An antibody Fv against Arabidopsis small nuclear ribonucleoprotein F

The target is probable small nuclear ribonucleoprotein F from Arabidopsis thaliana: MATIPVNPKPFLNNLTGKTVIVKLKWGMEYKGFLASVDSYMNLQLGNTEEYIDGQLTGNLGEILIRCNNVLYVRGVPEDEELEDADQD

The starting binder is an antibody Fv with a heavy chain (HC) and a light chain (LC): VH: QVQLVQSGAEVKKPGASVKVSCKASGYTFTRYSIHWVRQAPGQGLEWMGYIYPKNGNTKYNEKFKGKATMTSDTSASTAYMELSSLRSDDTAVYYCARGKPGRVRILGYWGQGTTVTVSS VL: DIVMTQSPSTLSASVGDRVTITCKASQSILSLLAWYQQKPGKAPKLLISDASSLQSGVPSRFSGSGSGTEFTLTISSLQPDDFATYFCQQAYGFTVTFGQGTKLEIK

Computed backbone of the complex, before any changes:
Amino acid sequence: MATIPVNPKPFLNNLTGKTVIVKLKWGMEYKGFLASVDSYMNLQLGNTEEYIDGQLTGNLGEILIRCNNVLYVRGVPEDEELEDADQD
Amino acid sequence: QVQLVQSGAEVKKPGASVKVSCKASGYTFTRYSIHWVRQAPGQGLEWMGYIYPKNGNTKYNEKFKGKATMTSDTSASTAYMELSSLRSDDTAVYYCARGKPGRVRILGYWGQGTTVTVSS
Amino acid sequence: DIVMTQSPSTLSASVGDRVTITCKASQSILSLLAWYQQKPGKAPKLLISDASSLQSGVPSRFSGSGSGTEFTLTISSLQPDDFATYFCQQAYGFTVTFGQGTKLEIK
């Protein structure tokens, strides 16, 4: 079975400017806003918090995460189902 | 309903300092950064930076490093911006603003503005 | 360091006109652009986020388009309430910058 190439750049571009969680292959998670993605798919995050085993372990500010360390990136809508709640 | 209510107008002499407050309500204060934007008379908007109340992290526009200090008091749901060593060209309206849900730096909610006048 | 350049600086128009305001970025900002309306003595009001997403409560005669480096705000049929100054704003990377503004005046 032939594999279909996946281009993650459009996915990451869609997340740029949003709050994300970046899970590393090593188990750490980083939550912050995705400020930019470079052509090598390295990630710059702002207002970054580090979590290990679900526990906040650090407040890192602005960081660079090299793409080779990334297991996945996901969006985190603030209060996901409540985005429009502030407009009641 | 999200609201940002700022402190009243200030008149200062050169060399003094001023501290503007921005009281937030209608949302969990620690979840969103508070941005500061200035507007000199007859001029456009100029982003000064933000503070993230959850942990106190700040980002400053390079132009305002050393001039502005942003702080917050989570127990009072209030952000502050202090301007030091005031000069006449610091005369402006200063706004606080909060990002819209999902886009932390697109400014969906604004305070009414605080006029700071610096004159001898 | 992303410079946002608006044009025109001043625009004179009549009620009922279709008007277009342009904002150019010095580098790609994807679609991370907002448009604001400001009336004298008032705080800016967010009209459009993400280049084209109309904010709740904003009249449908406002629309935005563009991506990358060139963006437009269009008012399809100008109303008296629309005479104001308009600003674009980028939100790419770690900083925020605004365009210099476009004053929309009654002709």

The site centers on target strands that present hydrophobic Phe33 and Ala35 and acidic Glu49 and Glu62, along with loop residues Thr16 and Asn47. The target ends in an acidic tail, from Glu78 onward. Binder residues carry HC or LC, unprefixed residues are the target's, and numbering is sequential along each chain. All structures and binding outcomes here are in silico predictions, not measurements. Each step alters the parent, the best design so far.

Step 1 combines HC R31K, HC Y52H and LC F94V. HC Arg31 has no steady partner, HC Tyr52 rests against Asn47, and LC Phe94 contacts Phe33, Ala35, Gln44, Leu45, Gly46 and Glu62. Due to these swaps, the predicted interaction is severely undermined. No reliable pose emerges. Valine probably cannot fill the space of the phenyl ring, though the other swaps may contribute.

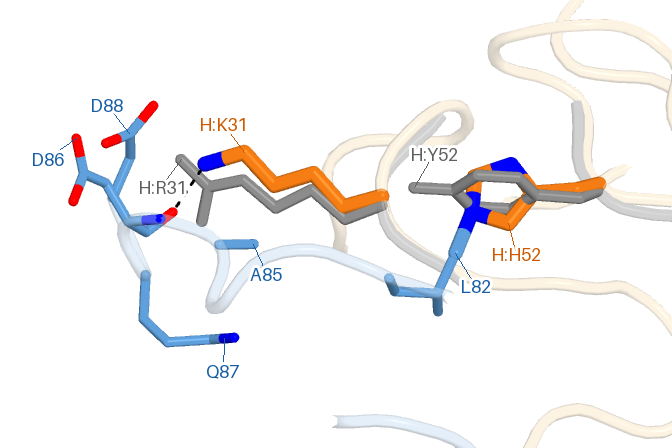
HC R31K and HC Y52H, with the parent overlaid on the new pose, old side chains gray, new ones orange, and target Leu82 and Ala85 to Asp88 blue. Only one of the repeated predictions is pictured each time, with dashes for its possible hydrogen bonds; the text goes by what most predictions agree on, which may be fewer bonds.

Step 2 makes HC Y27N, HC P101R and HC Y109N, all at positions without steady target contact. Think of this set as a downgrade to predicted binding. HC Arg101 lies against Asp79 and Leu82 and forms a salt bridge with Asp86, while HC Asn109 grazes Glu83. However, HC Ser33 and HC Tyr50 lose contacts with Asn47, a cost that may outweigh the gains on the tail.

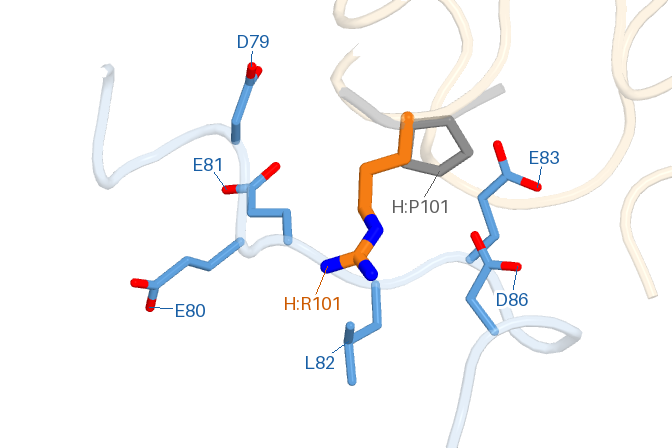
HC P101R with target Asp79 to Glu83 and Asp86.

Step 3 pairs HC R103N with LC V96G. HC Arg103 hydrogen-bonds to the Thr16 backbone but lies against the like-charged Lys18; LC Val96 has no steady contact. The pair is evaluated for its effect on binding, and the computed call is neutral, so the parent stays. The pose shifts and HC Asn103 settles against Gly17. Relief of charge repulsion may offset the lost hydrogen bond.

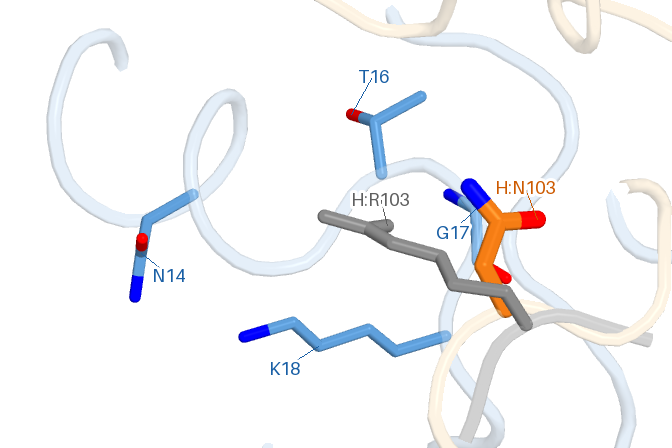
HC R103N with target Asn14, Thr16, Gly17 and Lys18.

Step 4 brings HC G26N, HC N57H and LC G93V. HC Gly26 has no steady partner, HC Asn57 hydrogen-bonds to Asn47, and LC Gly93 makes a backbone-to-backbone hydrogen bond with Ala35. The predicted consequence is that binding worsens sharply. The binder cannot be placed with confidence. One plausible cause is that a branched side chain at LC 93 keeps the two backbones apart.

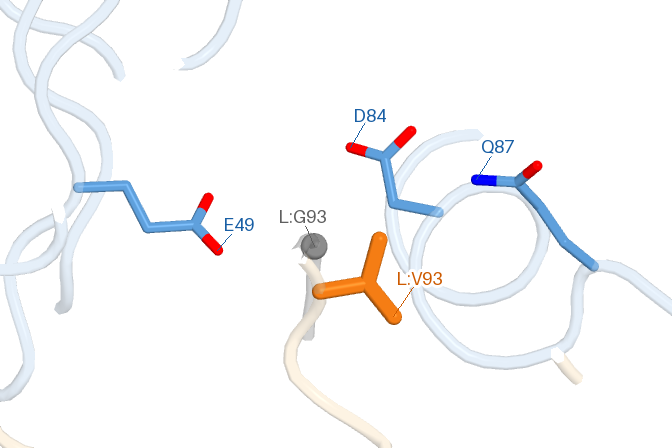
LC G93V, with the parent overlaid on the new pose, and target Glu49, Asp84 and Gln87.

Step 5 tries HC Y32R and HC K59R. HC Tyr32 only brushes Glu78, whereas HC Lys59 forms a salt bridge with Glu62. Due to this pair, the modelled interaction is greatly weakened. There is no dependable pose, and the old contacts do not explain the loss, since arginine should suit both acidic neighbors.

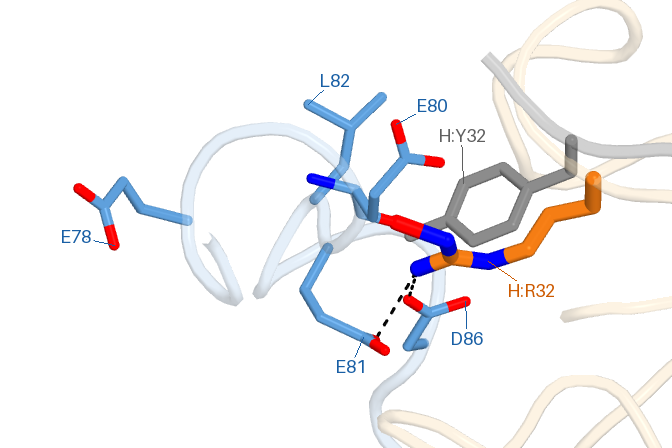
HC Y32R with target Glu78, Glu80, Glu81, Leu82 and Asp86.

Step 6 joins HC K59R, HC R103N and LC Q55R. HC Lys59 pairs with Glu62, HC Arg103 meets Thr16 and Lys18, and LC Gln55 makes no steady contact. Think of the trio as an upgrade to predicted binding; it becomes the parent. HC Arg59 keeps the salt bridge, HC Asn103 rests on Gly17, and HC Tyr50 gains contact with Phe33. LC Arg55 finds no partner. Removing a positive charge beside Lys18 may help, but that swap was part of a neutral pair in step 3, so the credit stays with the combination.

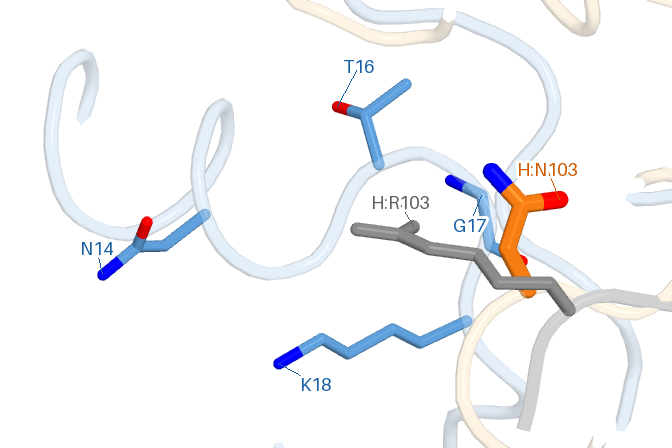
HC R103N with target Asn14 and Thr16 to Lys18.

Step 7 makes HC R98H and HC R105L. In the new parent, HC Arg98 forms a salt bridge with Glu83 and HC Arg105 leans on Phe33. Evaluated for binding, the pair draws a neutral prediction and is not kept. Neither new side chain holds the target, but the pose shifts, bringing HC Thr28 to Ala85 and HC Arg31 to Glu81. The tail seems to offer substitute contacts.

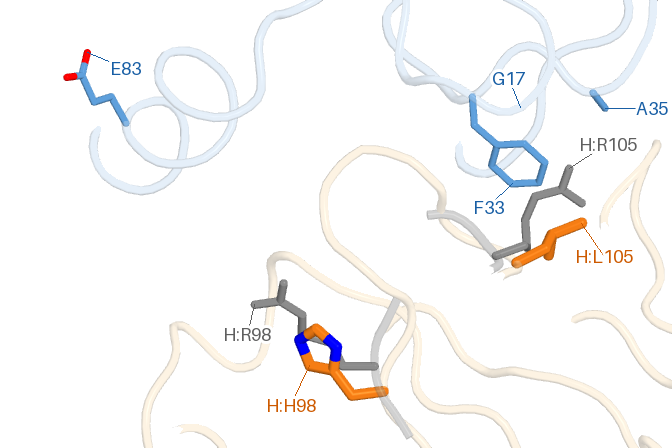
HC R105L and HC R98H with target Gly17, Phe33, Ala35 and Glu83.

Step 8 introduces HC P101R and HC N103H, where the proline touches Glu80 and the asparagine touches Gly17. For these swaps, the computed result is that binding worsens. HC Arg101 spreads along the tail and hydrogen-bonds to the backbones of Glu80 and Asp86, while HC His103 only skims Gly17 and Lys18. The added contacts do not explain the decline; proline may matter because it restricts the shape of the loop.

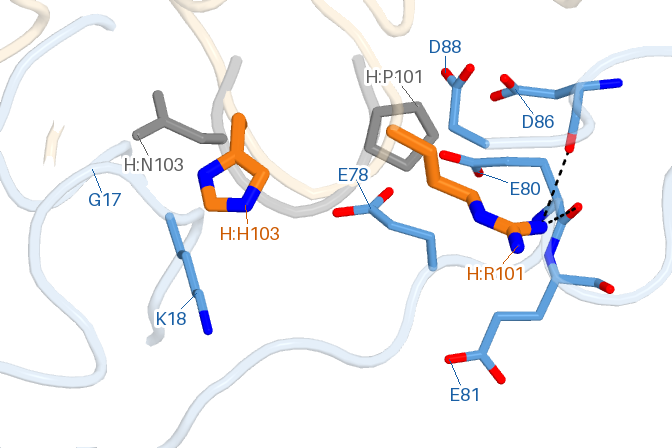
HC P101R and HC N103H with target Gly17, Lys18, Glu78, Glu80, Glu81, Asp86 and Asp88.

Step 9 applies HC S33N and HC Y52H. The serine hydrogen-bonds to Asn47, and the tyrosine lies against the same residue. Due to the pair, the predicted interaction is slightly undermined. Both replacements preserve those contacts, but HC Tyr50 loses its packing against Phe33 and Asn47. The cluster around Asn47 may be sensitive to small changes of shape.

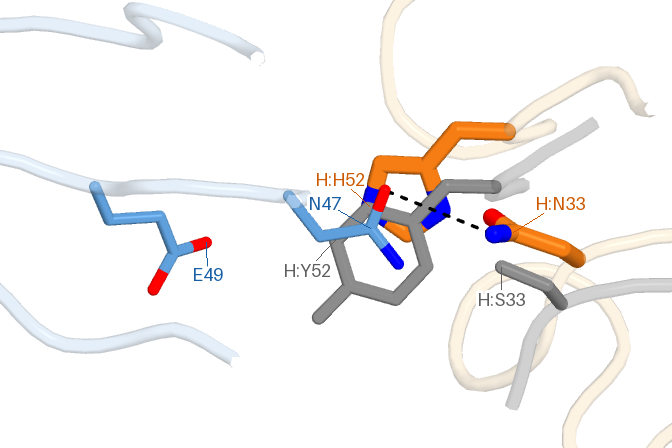
HC Y52H and HC S33N with target Asn47 and Glu49.

Step 10 combines HC R59K, HC P101R and HC N103I, whose parent residues contact Glu62, Glu80 and Gly17, respectively. Think of these as a downgrade to modelled binding. HC Lys59 retains its salt bridge, HC Arg101 forms one with Glu78, and HC Ile103 meets Lys18. The pose shifts, and HC Ser33 and HC Tyr50 lose contacts with Asn47. As in step 2, the binder appears to gain the tail at the expense of the central site.

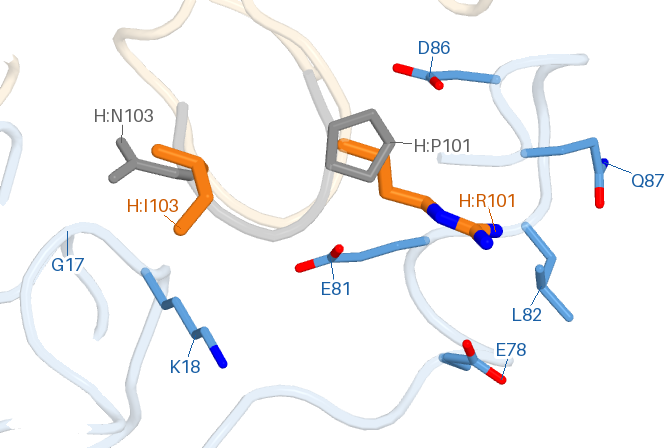
HC P101R and HC N103I with target Gly17, Lys18, Glu78, Glu81 and Asp86.

Step 11 pairs HC R59K with LC Y92L. HC Arg59 bridges to Glu62, and LC Tyr92 covers Thr16 and Ser36. The effect on binding is evaluated, and the predicted call is neutral, leaving the parent in place. In a shifted pose, HC Lys59 keeps Glu62 and LC Leu92 keeps only Ser36. Either positive residue seems to serve at HC 59, and the ring at LC 92 appears dispensable here.

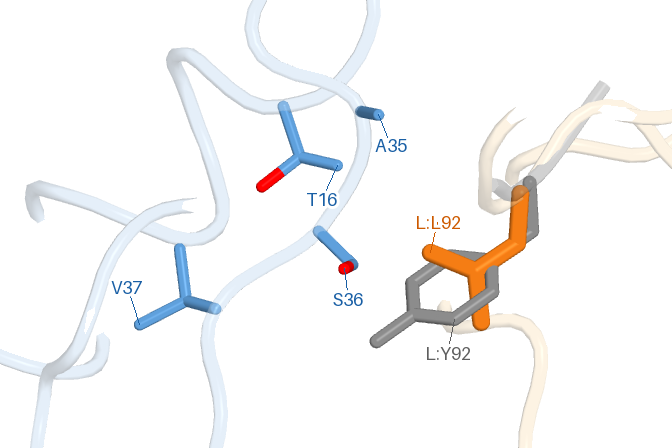
LC Y92L with target Thr16, Ala35, Ser36 and Val37.

Step 12 makes HC R105K and LC G93L. HC Arg105 touches Phe33, and LC Gly93 bonds to the Ala35 backbone. The expected consequence is that binding worsens greatly. No trustworthy pose is found. Since HC 105 accepted leucine in step 7, suspicion falls on the added bulk at LC 93.

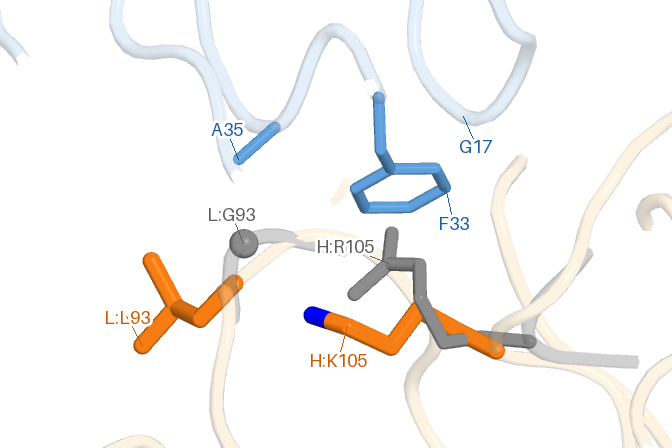
HC R105K and LC G93L with target Gly17, Phe33 and Ala35.

Step 13 tries HC Y50H and HC N103S. The tyrosine sits against Phe33 and Asn47, the asparagine against Gly17. With these swaps, the predicted interaction is essentially undisturbed, and the parent stays. Both smaller side chains only graze their old partners, while HC Arg31 and HC Tyr32 gain contacts with Asp79 that may compensate.

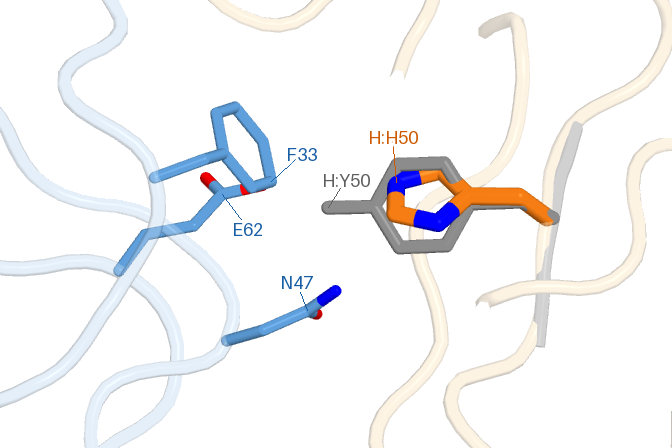
HC Y50H with target Phe33, Asn47 and Glu62.

Step 14 brings HC R98K and LC G93V, replacing the arginine paired with Glu83 and the glycine bonded to Ala35. Think of the pair as a large downgrade to predicted binding. Again the binder has no reliable placement. Steps 4, 12 and 14 all replace this glycine alongside different swaps, which strongly suggests that the close backbone approach leaves no room for a bulky side chain.

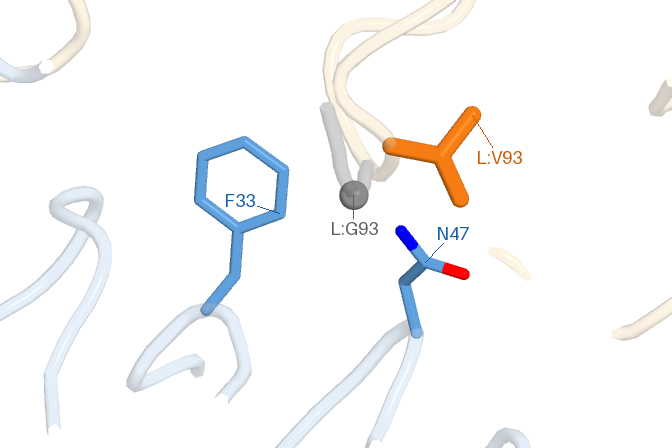
LC G93V, with the parent overlaid on the new pose, and target Phe33 and Asn47.

Step 15 combines HC K54Y, HC P101R and LC F94L. HC Lys54 forms a salt bridge with Glu49, HC Pro101 touches Glu80, and LC Phe94 fills the patch around Phe33 and Leu45. On evaluation, the computed call for binding is strongly unfavorable. No pose is firm enough to interpret. The lost charge and proline could both matter, but the echo of step 1 suggests that this patch wants a broad aromatic ring.

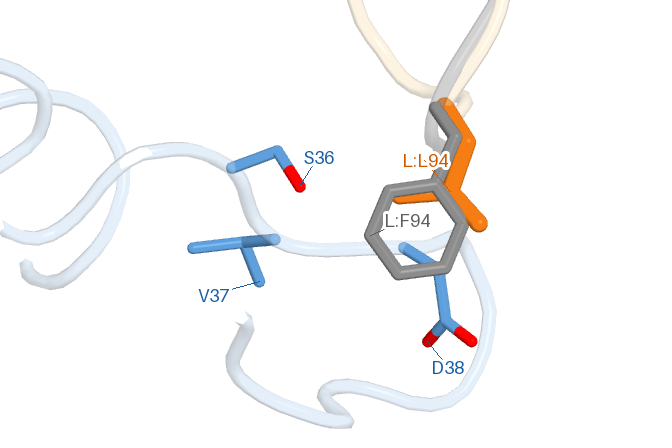
LC F94L, with the parent overlaid on the new pose, and target Ser36, Val37 and Asp38.

Step 16 makes HC F29I and HC R105L. HC Phe29 has no steady target contact, and HC Arg105 rests on Phe33. Here the predicted consequence is that binding improves slightly, and both swaps pass into the parent. Neither new residue holds the target. LC Leu32 gains contact with Gly17, and HC Arg31 trades its Asp79 salt bridge for a hydrogen bond to the Glu81 backbone. The benefit is probably indirect, perhaps through loop shape.

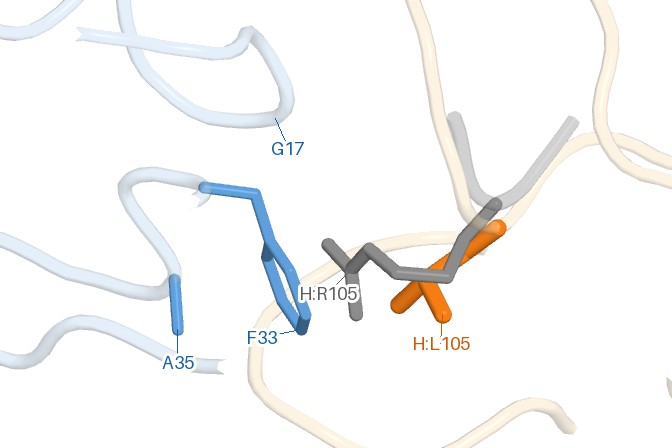
HC R105L with target Gly17, Phe33 and Ala35.

Step 17 pairs HC Y32R with LC A91G. HC Tyr32 now hydrogen-bonds to the Glu81 backbone, while LC Ala91 has no steady partner. Due to these swaps, the modelled interaction is slightly reinforced, and this design becomes the parent. HC Arg32 forms a salt bridge with Glu83 and a hydrogen bond to the Asp79 backbone, and HC Val104 gains a backbone-to-backbone bond with Gly17. Charge pairing and added loop freedom could each contribute. The design includes both swaps from step 5, so their effect apparently depends on the surrounding sequence.

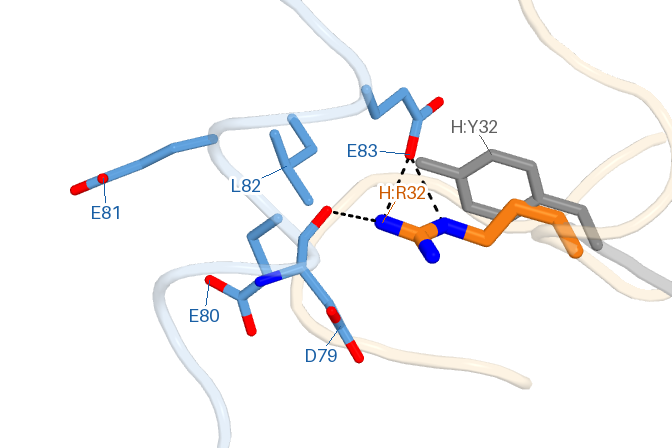
HC Y32R with target Asp79 to Glu83.

Step 18 applies HC K100H and LC V96G at positions with no lasting target contact. Think of them as neutral for predicted binding; neither is carried forward. HC His100 hydrogen-bonds to Asp86, but HC Arg32 loses its salt bridge, and HC Ser33 and HC Tyr50 lose contacts with Asn47. These losses may balance the gains, which include new tail contacts for HC Arg31.

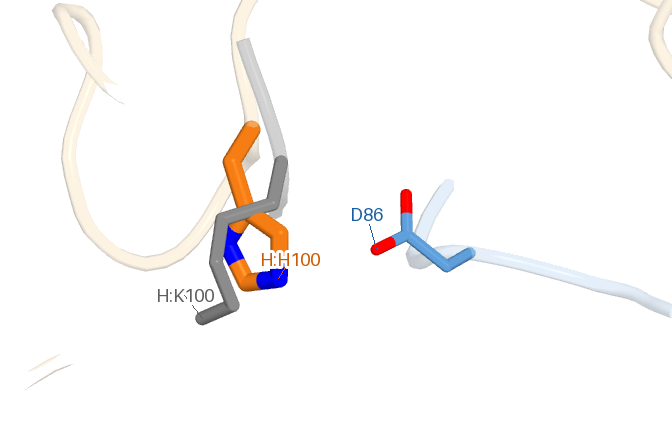
HC K100H with target Asp86.

Step 19 makes HC Y50L and LC Y92H. HC Tyr50 spans Phe33 and Asn47, and LC Tyr92 spans Thr16 and Ser36. The pair is evaluated for binding, and the predicted call is unfavorable. HC Leu50 loses steady contact, LC His92 only brushes the target, and the hydrogen bonds from HC Ser33 to Asn47 and HC Asn55 to Asn59 disappear. Each position tolerated a different swap earlier, so the cause may be these particular residues or the loosening of both sites together.

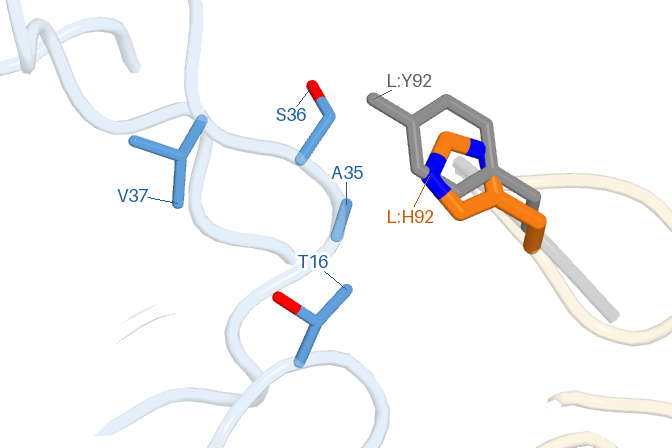
LC Y92H with target Thr16, Ala35, Ser36 and Val37.

The best design is the parent from step 17, carrying HC F29I, HC Y32R, HC K59R, HC R103N, HC R105L, LC Q55R and LC A91G. It is predicted to bind far better than the starting design, and its interface is modelled with confidence.

Its sequence is: VH: QVQLVQSGAEVKKPGASVKVSCKASGYTITRRSIHWVRQAPGQGLEWMGYIYPKNGNTRYNEKFKGKATMTSDTSASTAYMELSSLRSDDTAVYYCARGKPGNVLILGYWGQGTTVTVSS VL: DIVMTQSPSTLSASVGDRVTITCKASQSILSLLAWYQQKPGKAPKLLISDASSLRSGVPSRFSGSGSGTEFTLTISSLQPDDFATYFCQQGYGFTVTFGQGTKLEIK

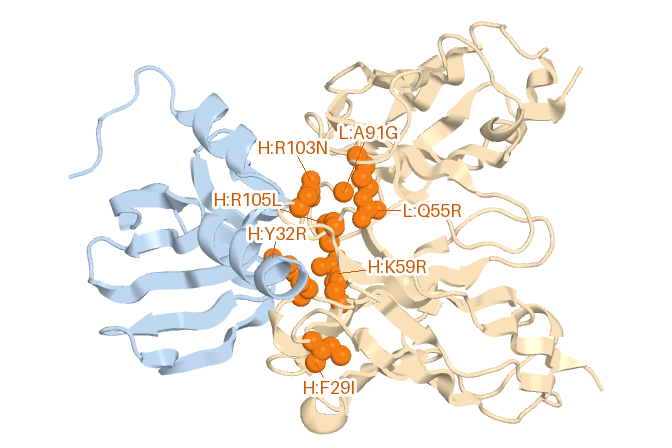
The whole final complex, with the target pale blue, the binder pale orange, and side chains that differ from the start as orange spheres.

The predictions favor a binder anchored by glycine at LC 93, whose backbone pairs with Ala35, and phenylalanine at LC 94, on the patch around Phe33 and Leu45. Around this anchor they favor a small hydrogen-bonding residue at HC 33 and aromatic rings at HC 50 and HC 52 to enclose Asn47, with tyrosine or leucine at LC 92 against Ser36. Positive side chains suit HC 54 and HC 59, opposite Glu49 and Glu62, and in the final sequence HC 32 and HC 98, opposite Glu83. Near Lys18, a small, neutral, polar residue serves at HC 103.

Because every step changes several residues, these preferences are inferences. The predictions argue against bulk at LC 93, a smaller aliphatic residue at LC 94, and arginine in place of HC Pro101. They also give little reason to chase the acidic tail, where new contacts come readily but bring no predicted gain in binding when the hold on Asn47 loosens.